The site on the nucleoid-associated protein Adeh_3636, from Anaeromyxobacter, posed an awkward chemical problem. Part of it was a glycine-rich loop, with little to offer except backbone. Beside that lay a helix where hydrophobic side chains sat among acidic ones, so a binder had to cover greasy surface without stranding a carboxylate.

The target sequence: MDIQYLMRQAKKLEKAMADAKEKLAEIAVEAESGGGLVKVAMNGKCEVTRLTVDPKAIDPNDKAMLEDLITAAVNAAVEKARTAADESMSKATGGIKIPGIAG

The starting nanobody: EVQLVESGGGLVQAGGSLRLSCAASGFAVSDAYTYWYRQAPGKEREWVAAITRKGSTNYADSVKGRFTISRDNSKNTVYLQMNSLKPEDTAVYYCNVLVVREGYPPETYWGQGTQVTVSS

Predicted structure:
């Protein structure tokens, strides 16, 4: 076994991972709930970049509906962001998975 | 496994009636918010009606007084009764649900759509 070859491959992987992590903010995903009543834009770092609420989702007598809609849209966006980040890291690392990278 | 199956669409004369069904499996319709949407060719998807988990209903101005959304928990189905239909009601109608389960995040699902065609 050539130890220097293995060390070079590990350093290439480490660099690829760092580069991919820096590019996560450039990944953009969108998700919605209630058929579009709440929309969330999110980047690959799982940061919400925009939240849009249709007035039809706002009922002072039923705030739980709005809360449920927002929760669903955010969680859907997180799932999309994690999938996109995993795909980006997979390409950068040649198929090696890195758990939790989107967060 | 969550599934939604829409049915009840078809061809009807102006002034007629249809009842759309959104039959659910994998969750109780009483634990969900249900929305009806429609989309005509070349137009954006339009919100039509909603029924909340508490049973409160709301309607788009264009259908208020003609359409009624309702829920039958024993059949696990949400209905859209459409009366006094007009040619402008012609569209594919979709149900959308936001399912709330204790201990789980709320999740959204779409049905496949059912075609409604209203002839003059």
């Amino acid at each position: 076994m050539d130890i220097q070859y293995l060390m070079r491959q590990a350093k290439k992987l480490e660099k690829a991972m760092a580069d991919a992590k820096e590019k996560l903010a450039e990944i953009a995903v969108e998700a919605e709930s209630g058929g579009g009543l709440v929309k969330v834009a999110m980047n690959g770092k799982c940061e919400v970049t925009r939240l849009t609420v249709d007035p039809k989702a706002i009922d002072p007598n039923d705030k739980a509906m709005l809360e449920d809609l927002i929760t669903a849209a955010v969680n859907a966006a997180v799932e999309k962001a994690r999938t996109a980040a995993d795909e980006s890291m997979s390409k950068a690392t040649g198929g090696i998975k890195i758990p939790g990278i989107a967060g | 496994e969550v599934q939604l199956v829409e049915s009840g669409g078809g061809l009807v004369q102006a002034g007629g009636s249809l009842r759309l069904s959104c039959a659910a499996s994998g969750f109780a319709v009483s634990d969900a918010y249900t929305y009806w949407y429609r989309q005509a060719p070349g137009k954006e998807r339009e919100w039509v009606a909603a029924i909340t988990r508490k049973g409160s209903t709301n309607y788009a101005d264009s259908v208020k007084g003609r359409f009624t959304i309702s829920r039958d928990n024993s059949k696990n189905t949400v209905y859209l009764q459409m009366n006094s239909l007009k040619p402008e009601d012609t569209a594919v109608y979709y149900c959308n649900v936001l399912v709330v389960r204790e201990g789980y995040p709320p999740e959204t699902y779409w049905g496949q759509g059912t075609q409604v065609t209203v002839s003059s």

All structures and rankings here were computed, and no affinity measurement backs any of these predictions. Residues are numbered sequentially along each chain, without an antibody scheme.

In the starting model, the binder's Tyr35, Tyr37 and Trp110 gathered around the target's Gly34–Gly35 loop. Its Tyr33, Arg53, Leu98, Val100 and Pro106 met the helix around the target's Asp68. Every mutant carried two replacements in the binder and was compared with the parent, the best design up to that point.

## Mutant 1

Asn58 to Lys with Thr108 to Asp ranked far better than the starting design. In CDR3, Thr108 had only grazed the target's Glu32 and Gly34, whereas Asp108 settled against its Ser33 and hydrogen-bonded to the Gly34 backbone. A short carboxylate plausibly suited the loop's exposed amides. In CDR2, Asn58 had made no lasting contact, and Lys58 just reached the target's Lys56 and Asp59. Their separate contributions were unknown, and both were carried into the new parent.

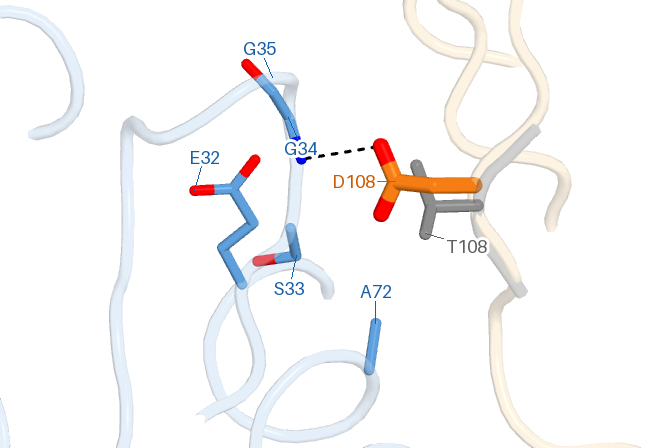
Thr108 to Asp, with the old side chain gray, the new one orange and target residues, including Ser33 and Gly34, blue. In every panel, a dashed line is a polar contact in that particular model; the text counts only contacts that most of the models share.

## Mutant 2

With Tyr33 to Val and Val100 to Thr, the mutant ranked far worse, and no reliable complex emerged. In CDR1, Tyr33 had rested on the target's Met65 and Asp68, hydrogen-bonding to the backbone of the first and to the second. Valine had neither that reach nor a hydroxyl, while threonine made Val100's contact with the same Asp68 more polar.

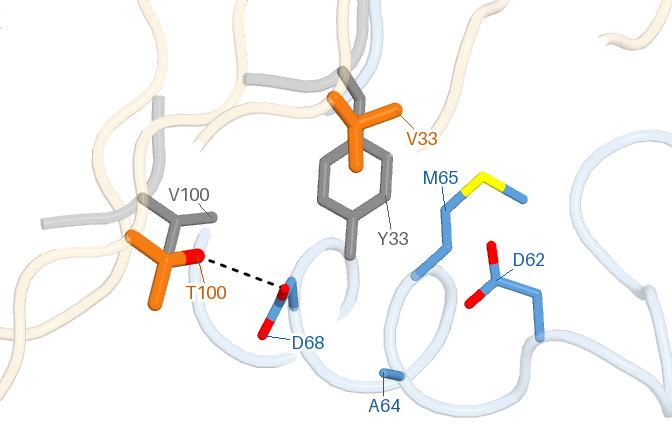
Tyr33 to Val and Val100 to Thr, with the target's Met65 and Asp68.

## Mutant 3

Tyr33 to Leu and Tyr35 to Lys together ranked far worse. Leu33 found the target's Met65 and Leu69 but made none of tyrosine's hydrogen bonds. Lys35 stayed against the target's Gly34 while letting go of its Leu37, and the binder's Asn96 lost its hold on the glycine loop. Flexible chains seemed poor substitutes for the two flat rings.

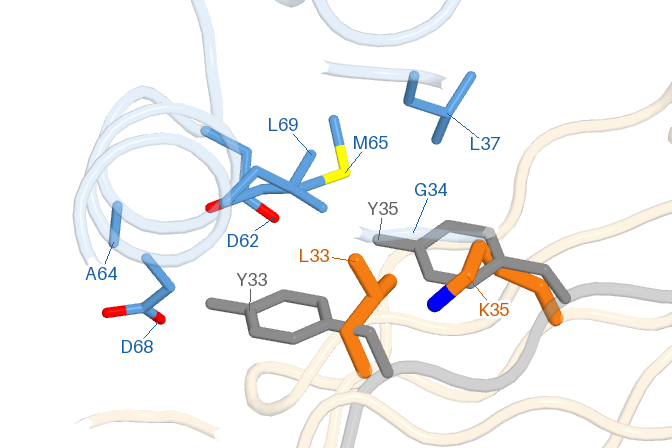
Tyr33 to Leu and Tyr35 to Lys, with the target's Gly34, Leu37, Met65 and Leu69.

## Mutant 4

Combining Asn96 to Lys with Asp108 to Asn gave a far worse ranking and no dependable placement. In the parent both residues gripped the target's loop, Asn96 touching Gly34 and bonding to the Gly35 backbone. Lysine may have been too long for that close approach, and Asn108 removed a negative charge at the same time.

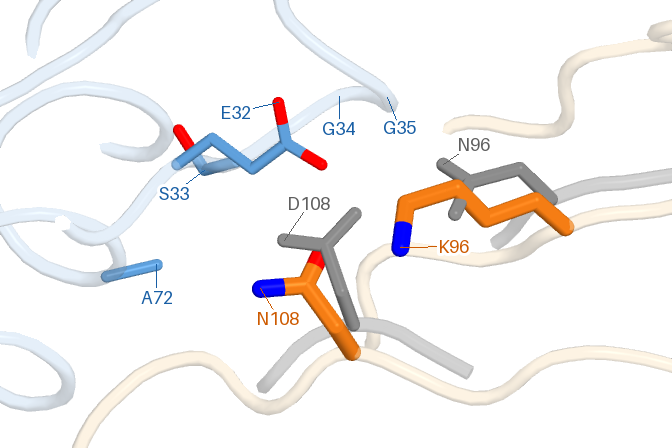
Asp108 to Asn and Asn96 to Lys, beside the target's Ser33, Gly34 and Gly35.

## Mutant 5

Tyr33 to Trp, paired with Asp108 to Thr, ranked far worse. The binding mode became uncertain. Tryptophan was aromatic but bulkier, with its donor in a different place from the hydroxyl that had served the target's helix. Thr108 restored a residue that had earlier only skimmed the loop.

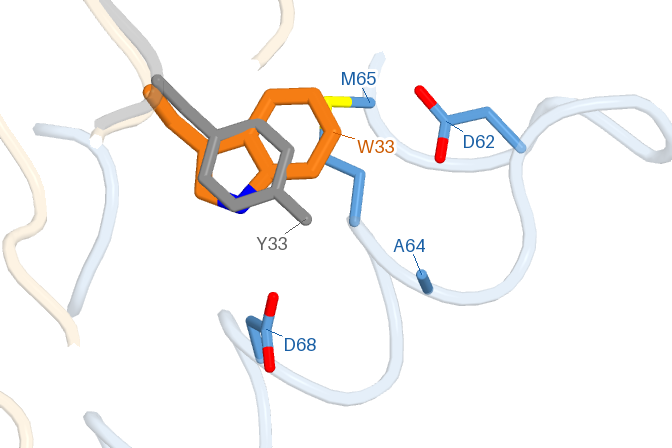
Tyr33 to Trp laid onto the parent's pose, near the target's Met65 and Asp68.

## Mutant 6

The mutant bearing Leu98 to Ile and Pro106 to Tyr ranked far worse and could not be placed with confidence. Leu98 had lain against the target's Asp68 and Leu69, and Pro106 against its Asp68 and Thr71. Isoleucine moved the branch toward the backbone, and tyrosine traded a compact, rigid ring for a large side chain. Either might have spoiled the fit of CDR3.

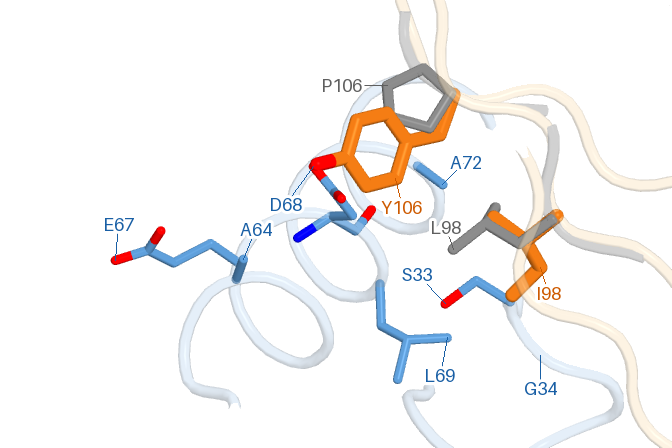
Pro106 to Tyr and Leu98 to Ile laid onto the parent's pose, by the target's Asp68, Leu69 and Ala72.

## Mutant 7

Tyr33 to Lys with Thr52 to Ser also ranked far worse, leaving no trustworthy pose. Serine could in principle have kept Thr52's hydrogen bond to the target's Asp62, which made the lost tyrosine the likelier cause. A positive charge near the target's Asp68 sounded attractive, but lysine brought no ring to cover its Met65.

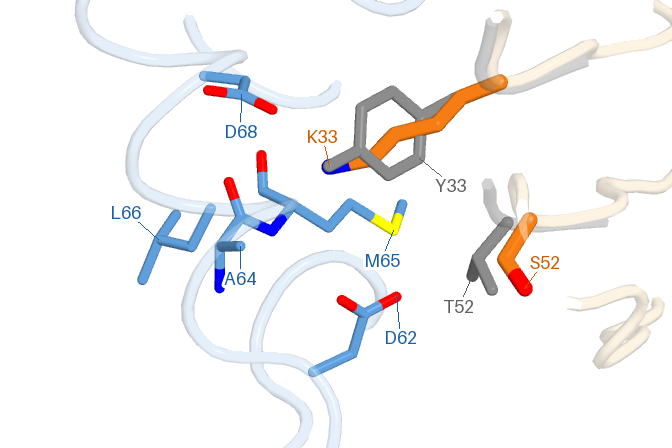
Tyr33 to Lys and Thr52 to Ser, with the target's Asp62, Met65 and Asp68.

## Mutant 8

A far worse ranking followed Arg53 to Tyr and Leu98 to Ala. No convincing complex was predicted. Tyrosine could not reproduce Arg53's salt bridge to the target's Asp68, and alanine was probably too short to cover Asp68 and Leu69 as leucine had.

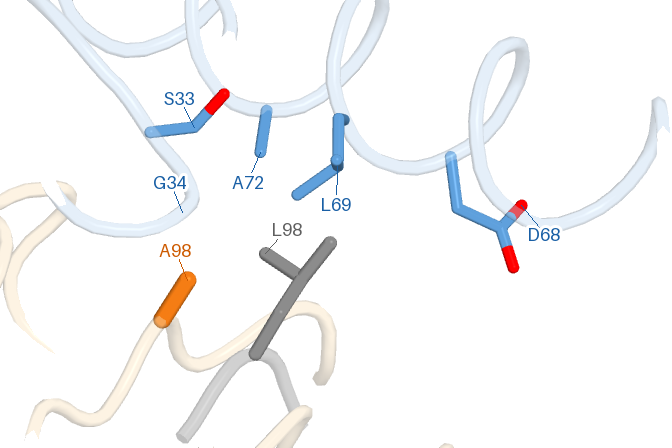
Leu98 to Ala, opposite the target's Asp68 and Leu69.

## Mutant 9

Thr52 to Val and Lys58 to Arg ranked worse than the parent. Valine, threonine's shape without its hydroxyl, gave up the bond to the target's Asp62 and leaned on its Met65. Arg58 turned a faint contact into a hydrogen bond with the target's Lys56 backbone, but the binder's Tyr37 lost its bond to the target's Gly35. The gains apparently did not cover the losses.

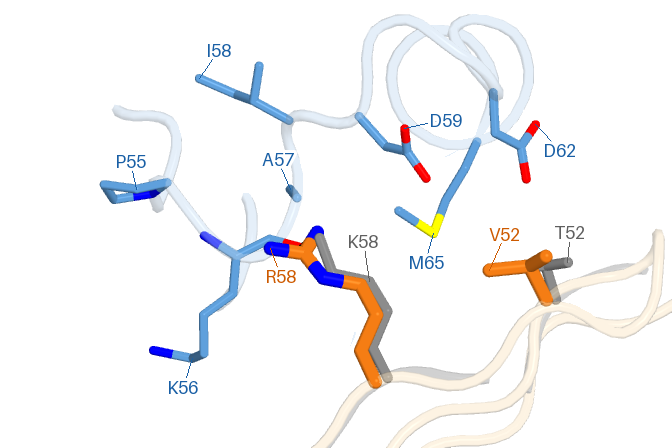
Lys58 to Arg and Thr52 to Val, among the target's Lys56, Asp59, Asp62 and Met65.

## Mutant 10

With Tyr35 to Phe and Asp108 to Lys, the design ranked far worse. Lys108 formed a salt bridge and a backbone hydrogen bond with the target's Glu32, abandoning its Ser33 and Gly34. Phe35 kept the target's Gly34 but lost Leu37. CDR3 seemed to shift: Leu98 gained the target's Ala72, while Asn96, Pro105 and Pro106 each shed contact. A new ion pair was no guarantee of a better interface.

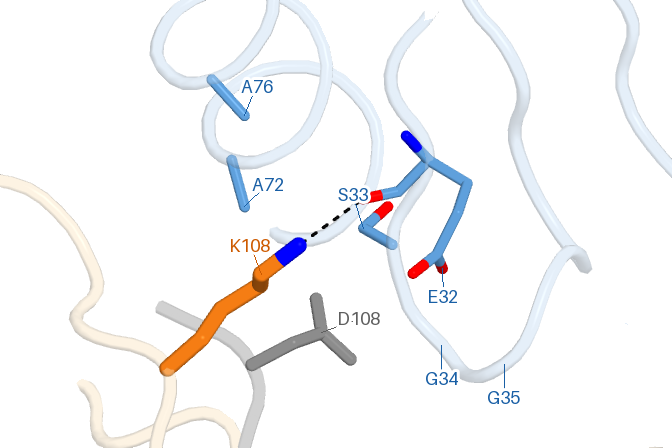
Asp108 to Lys, with the target's Glu32, Ser33 and Gly34.

## Mutant 11

Asn96 to His together with Tyr104 to Val ranked better. His96 preserved asparagine's bond to the target's Gly35 backbone and lay against both Gly34 and Gly35, as a flat, polar ring can where no side chains intervene. Position 104 made no persistent contact before or after, so histidine was the more obvious explanation, though it was not tested alone. The binder's Tyr33 also gained a bond to the target's Ala64 backbone, and Thr52 nestled against the target's Asp62. This mutant became the parent, keeping Lys58 and Asp108.

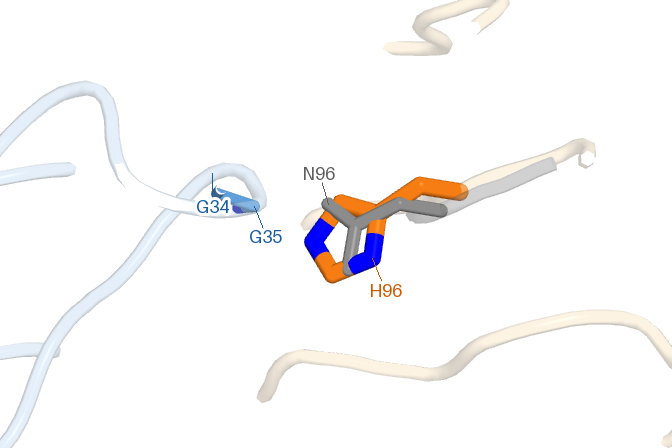
Asn96 to His, at the target's Gly34 and Gly35.

## Mutant 12

Tyr35 to Gln plus Asp108 to Asn ranked far worse than this parent. Asn108 kept aspartate's contacts and added a hydrogen bond to the target's Ser33. Gln35 bonded to the target's Gly34 backbone but surrendered the ring's contacts with Gly34, Leu37 and Met65, and the binder's His96 came away from the target's Gly35. That pointed toward the missing ring, although the lost charge could also have mattered.

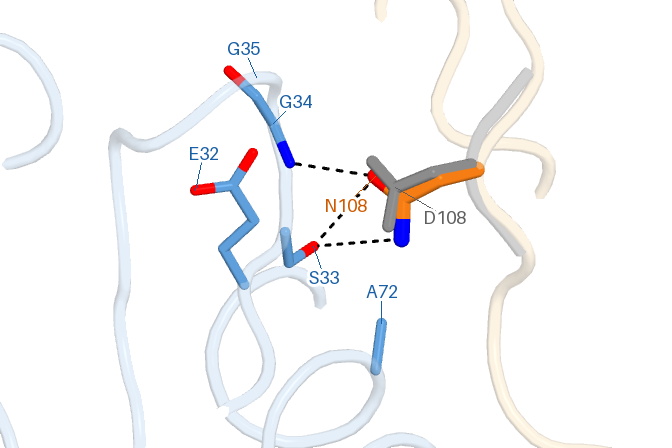
Asp108 to Asn, near the target's Ser33 and Gly34.

## Mutant 13

The pairing of Tyr33 to Phe and Pro105 to Ser ranked far worse. Phe33 still covered the target's Met65 and Asp68, but the bonds to Asp68 and the Ala64 and Met65 backbone were gone. The binder's Thr52 lost the target's Asp62, and Tyr37 its bond to the loop's Gly35. Ser105 added a hydrogen bond to the target's Asn75, which proline had merely touched. The ring alone seemed insufficient at position 33, though a looser CDR3 was another possible cause.

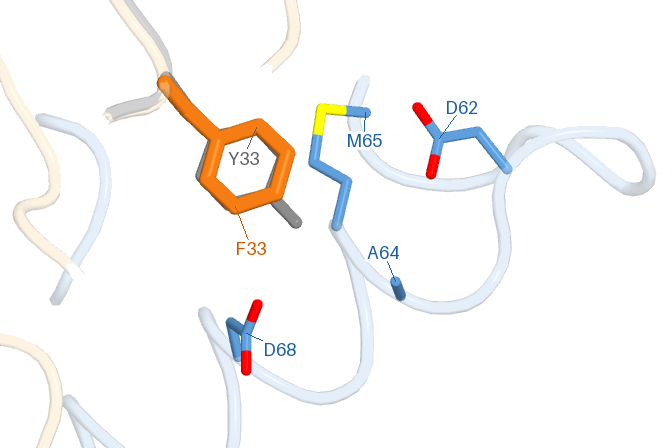
Tyr33 to Phe, with the target's Ala64, Met65 and Asp68.

## Mutant 14

Pro106 to Glu with Asp108 to Gly ranked worse. Proline had fitted against the target's Asp68, Thr71 and Ala72, whereas glutamate, perhaps repelled by Asp68, only brushed Ala72. Gly108 made no stable contact, and the binder's Tyr33 and Tyr37 lost backbone bonds. New contacts may have softened the fall, among them a salt bridge from the binder's Lys58 to the target's Asp62.

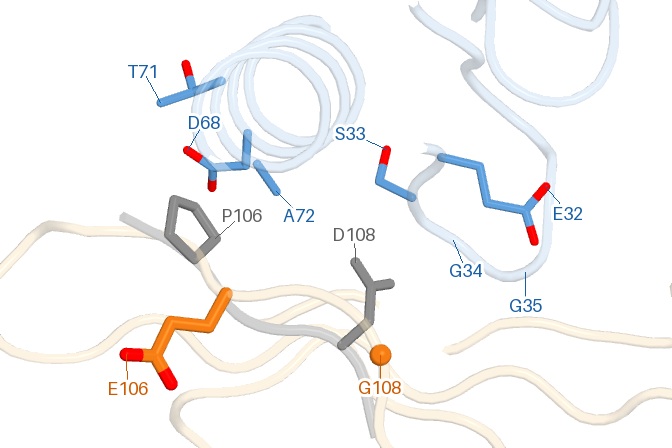
Pro106 to Glu and Asp108 to Gly, with the target's Ser33, Gly34, Asp68, Thr71 and Ala72.

## Mutant 15

His96 to Ser and Leu98 to Asp produced a mutant that ranked far worse and had no credible docking. Serine lacked the ring that had covered the target's glycines. Asp98 would have put a carboxylate against the target's acidic Asp68 and hydrophobic Leu69, a likely mismatch with both.

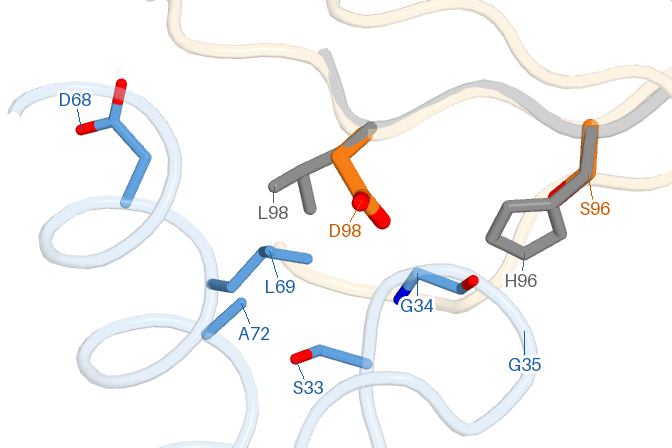
Leu98 to Asp and His96 to Ser laid onto the parent's pose, by the target's Gly34, Gly35, Asp68 and Leu69.

## Mutant 16

Leu98 to Arg, alongside Pro105 to Thr, ranked far worse as well. Again the pose was unresolved. Arginine complemented the charge of the target's Asp68, but may have been too long and polar to lie beside its Leu69. Threonine meanwhile removed the rigid proline that had touched the target's Asn75.

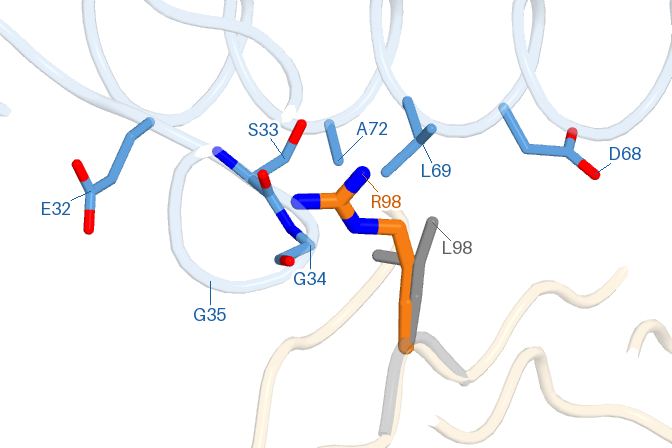
Leu98 to Arg laid onto the parent's pose, facing the target's Asp68 and Leu69.

## Mutant 17

When Tyr33 to Phe was joined by Pro106 to Gly, the ranking was far worse and no firm pose remained. Phenylalanine could not make tyrosine's hydrogen bonds to the target's helix. Glycine removed the ring that had met the target's Asp68, Thr71 and Ala72, and probably loosened CDR3.

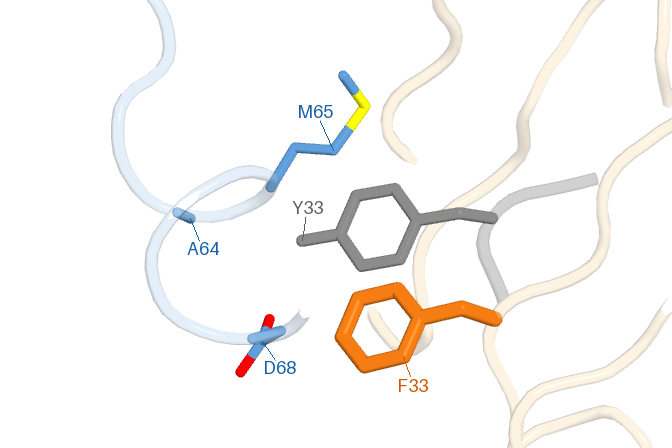
Tyr33 to Phe, beside the target's Ala64, Met65 and Asp68.

## Mutant 18

Pro105 to Val with Asp108 to Ser ranked far worse. Val105 held the contact with the target's Asn75, but Ser108 lost Ser33 and the backbone bond, staying only faintly in touch with Gly34. The binder's Tyr33 and Pro106 lost the target's Ala64 and Ala72, respectively. Since Gly108 had appeared in a less damaged mutant, the missing proline may have shared the blame.

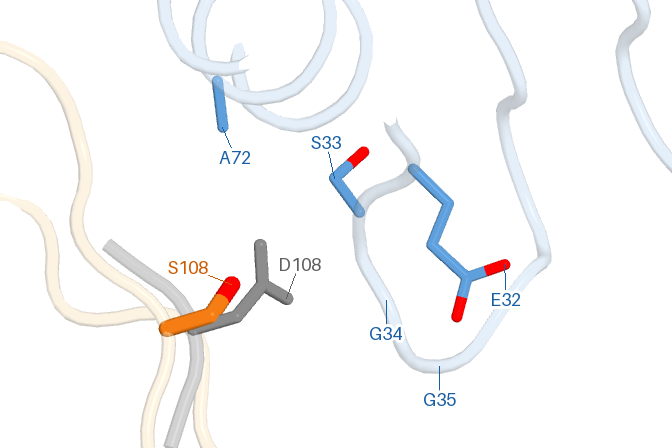
Asp108 to Ser, by the target's Ser33 and Gly34.

## What the predictions favored

The best design was mutant 11, carrying Asn58 to Lys, Asn96 to His, Tyr104 to Val and Thr108 to Asp. It ranked far better than the start, with moderate confidence in its predicted interface.

Its sequence: EVQLVESGGGLVQAGGSLRLSCAASGFAVSDAYTYWYRQAPGKEREWVAAITRKGSTKYADSVKGRFTISRDNSKNTVYLQMNSLKPEDTAVYYCHVLVVREGVPPEDYWGQGTQVTVSS

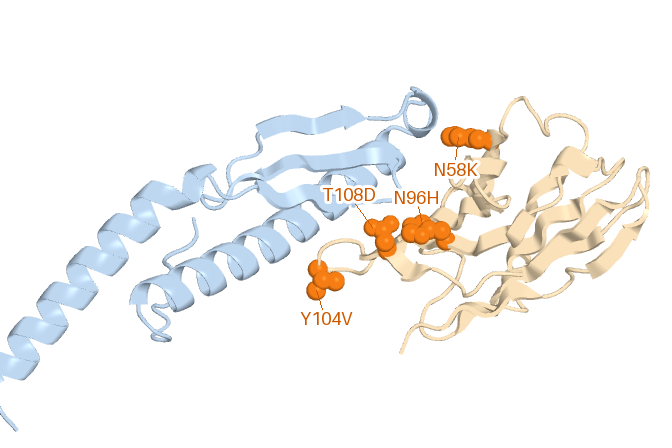
The final complex, with the target pale blue, the binder pale orange and side chains that differ from the start as orange spheres.

Because replacements came in pairs, preferences at single positions remained inferences. At the target's glycine loop, the predictions favored flat rings and backbone hydrogen bonds: the binder's Tyr35, Tyr37, His96 and Trp110, with the short, acidic Asp108 alongside.

On the helix they favored Tyr33, with both ring and hydroxyl, a hydrophobic Leu98 and Val100, and compact prolines at 105 and 106. Around these, the binder answered the target's acids: Arg53 paired with Asp68, the Thr52 hydroxyl bonded to Asp62, and Lys58 formed a salt bridge with Asp59 in the final model.

The changes to avoid, on these predictions, were replacing Tyr33 or Tyr35, altering the shape or charge of Leu98, removing the CDR3 prolines, and trading Asp108 or an existing snug fit for a new hydrogen bond or salt bridge.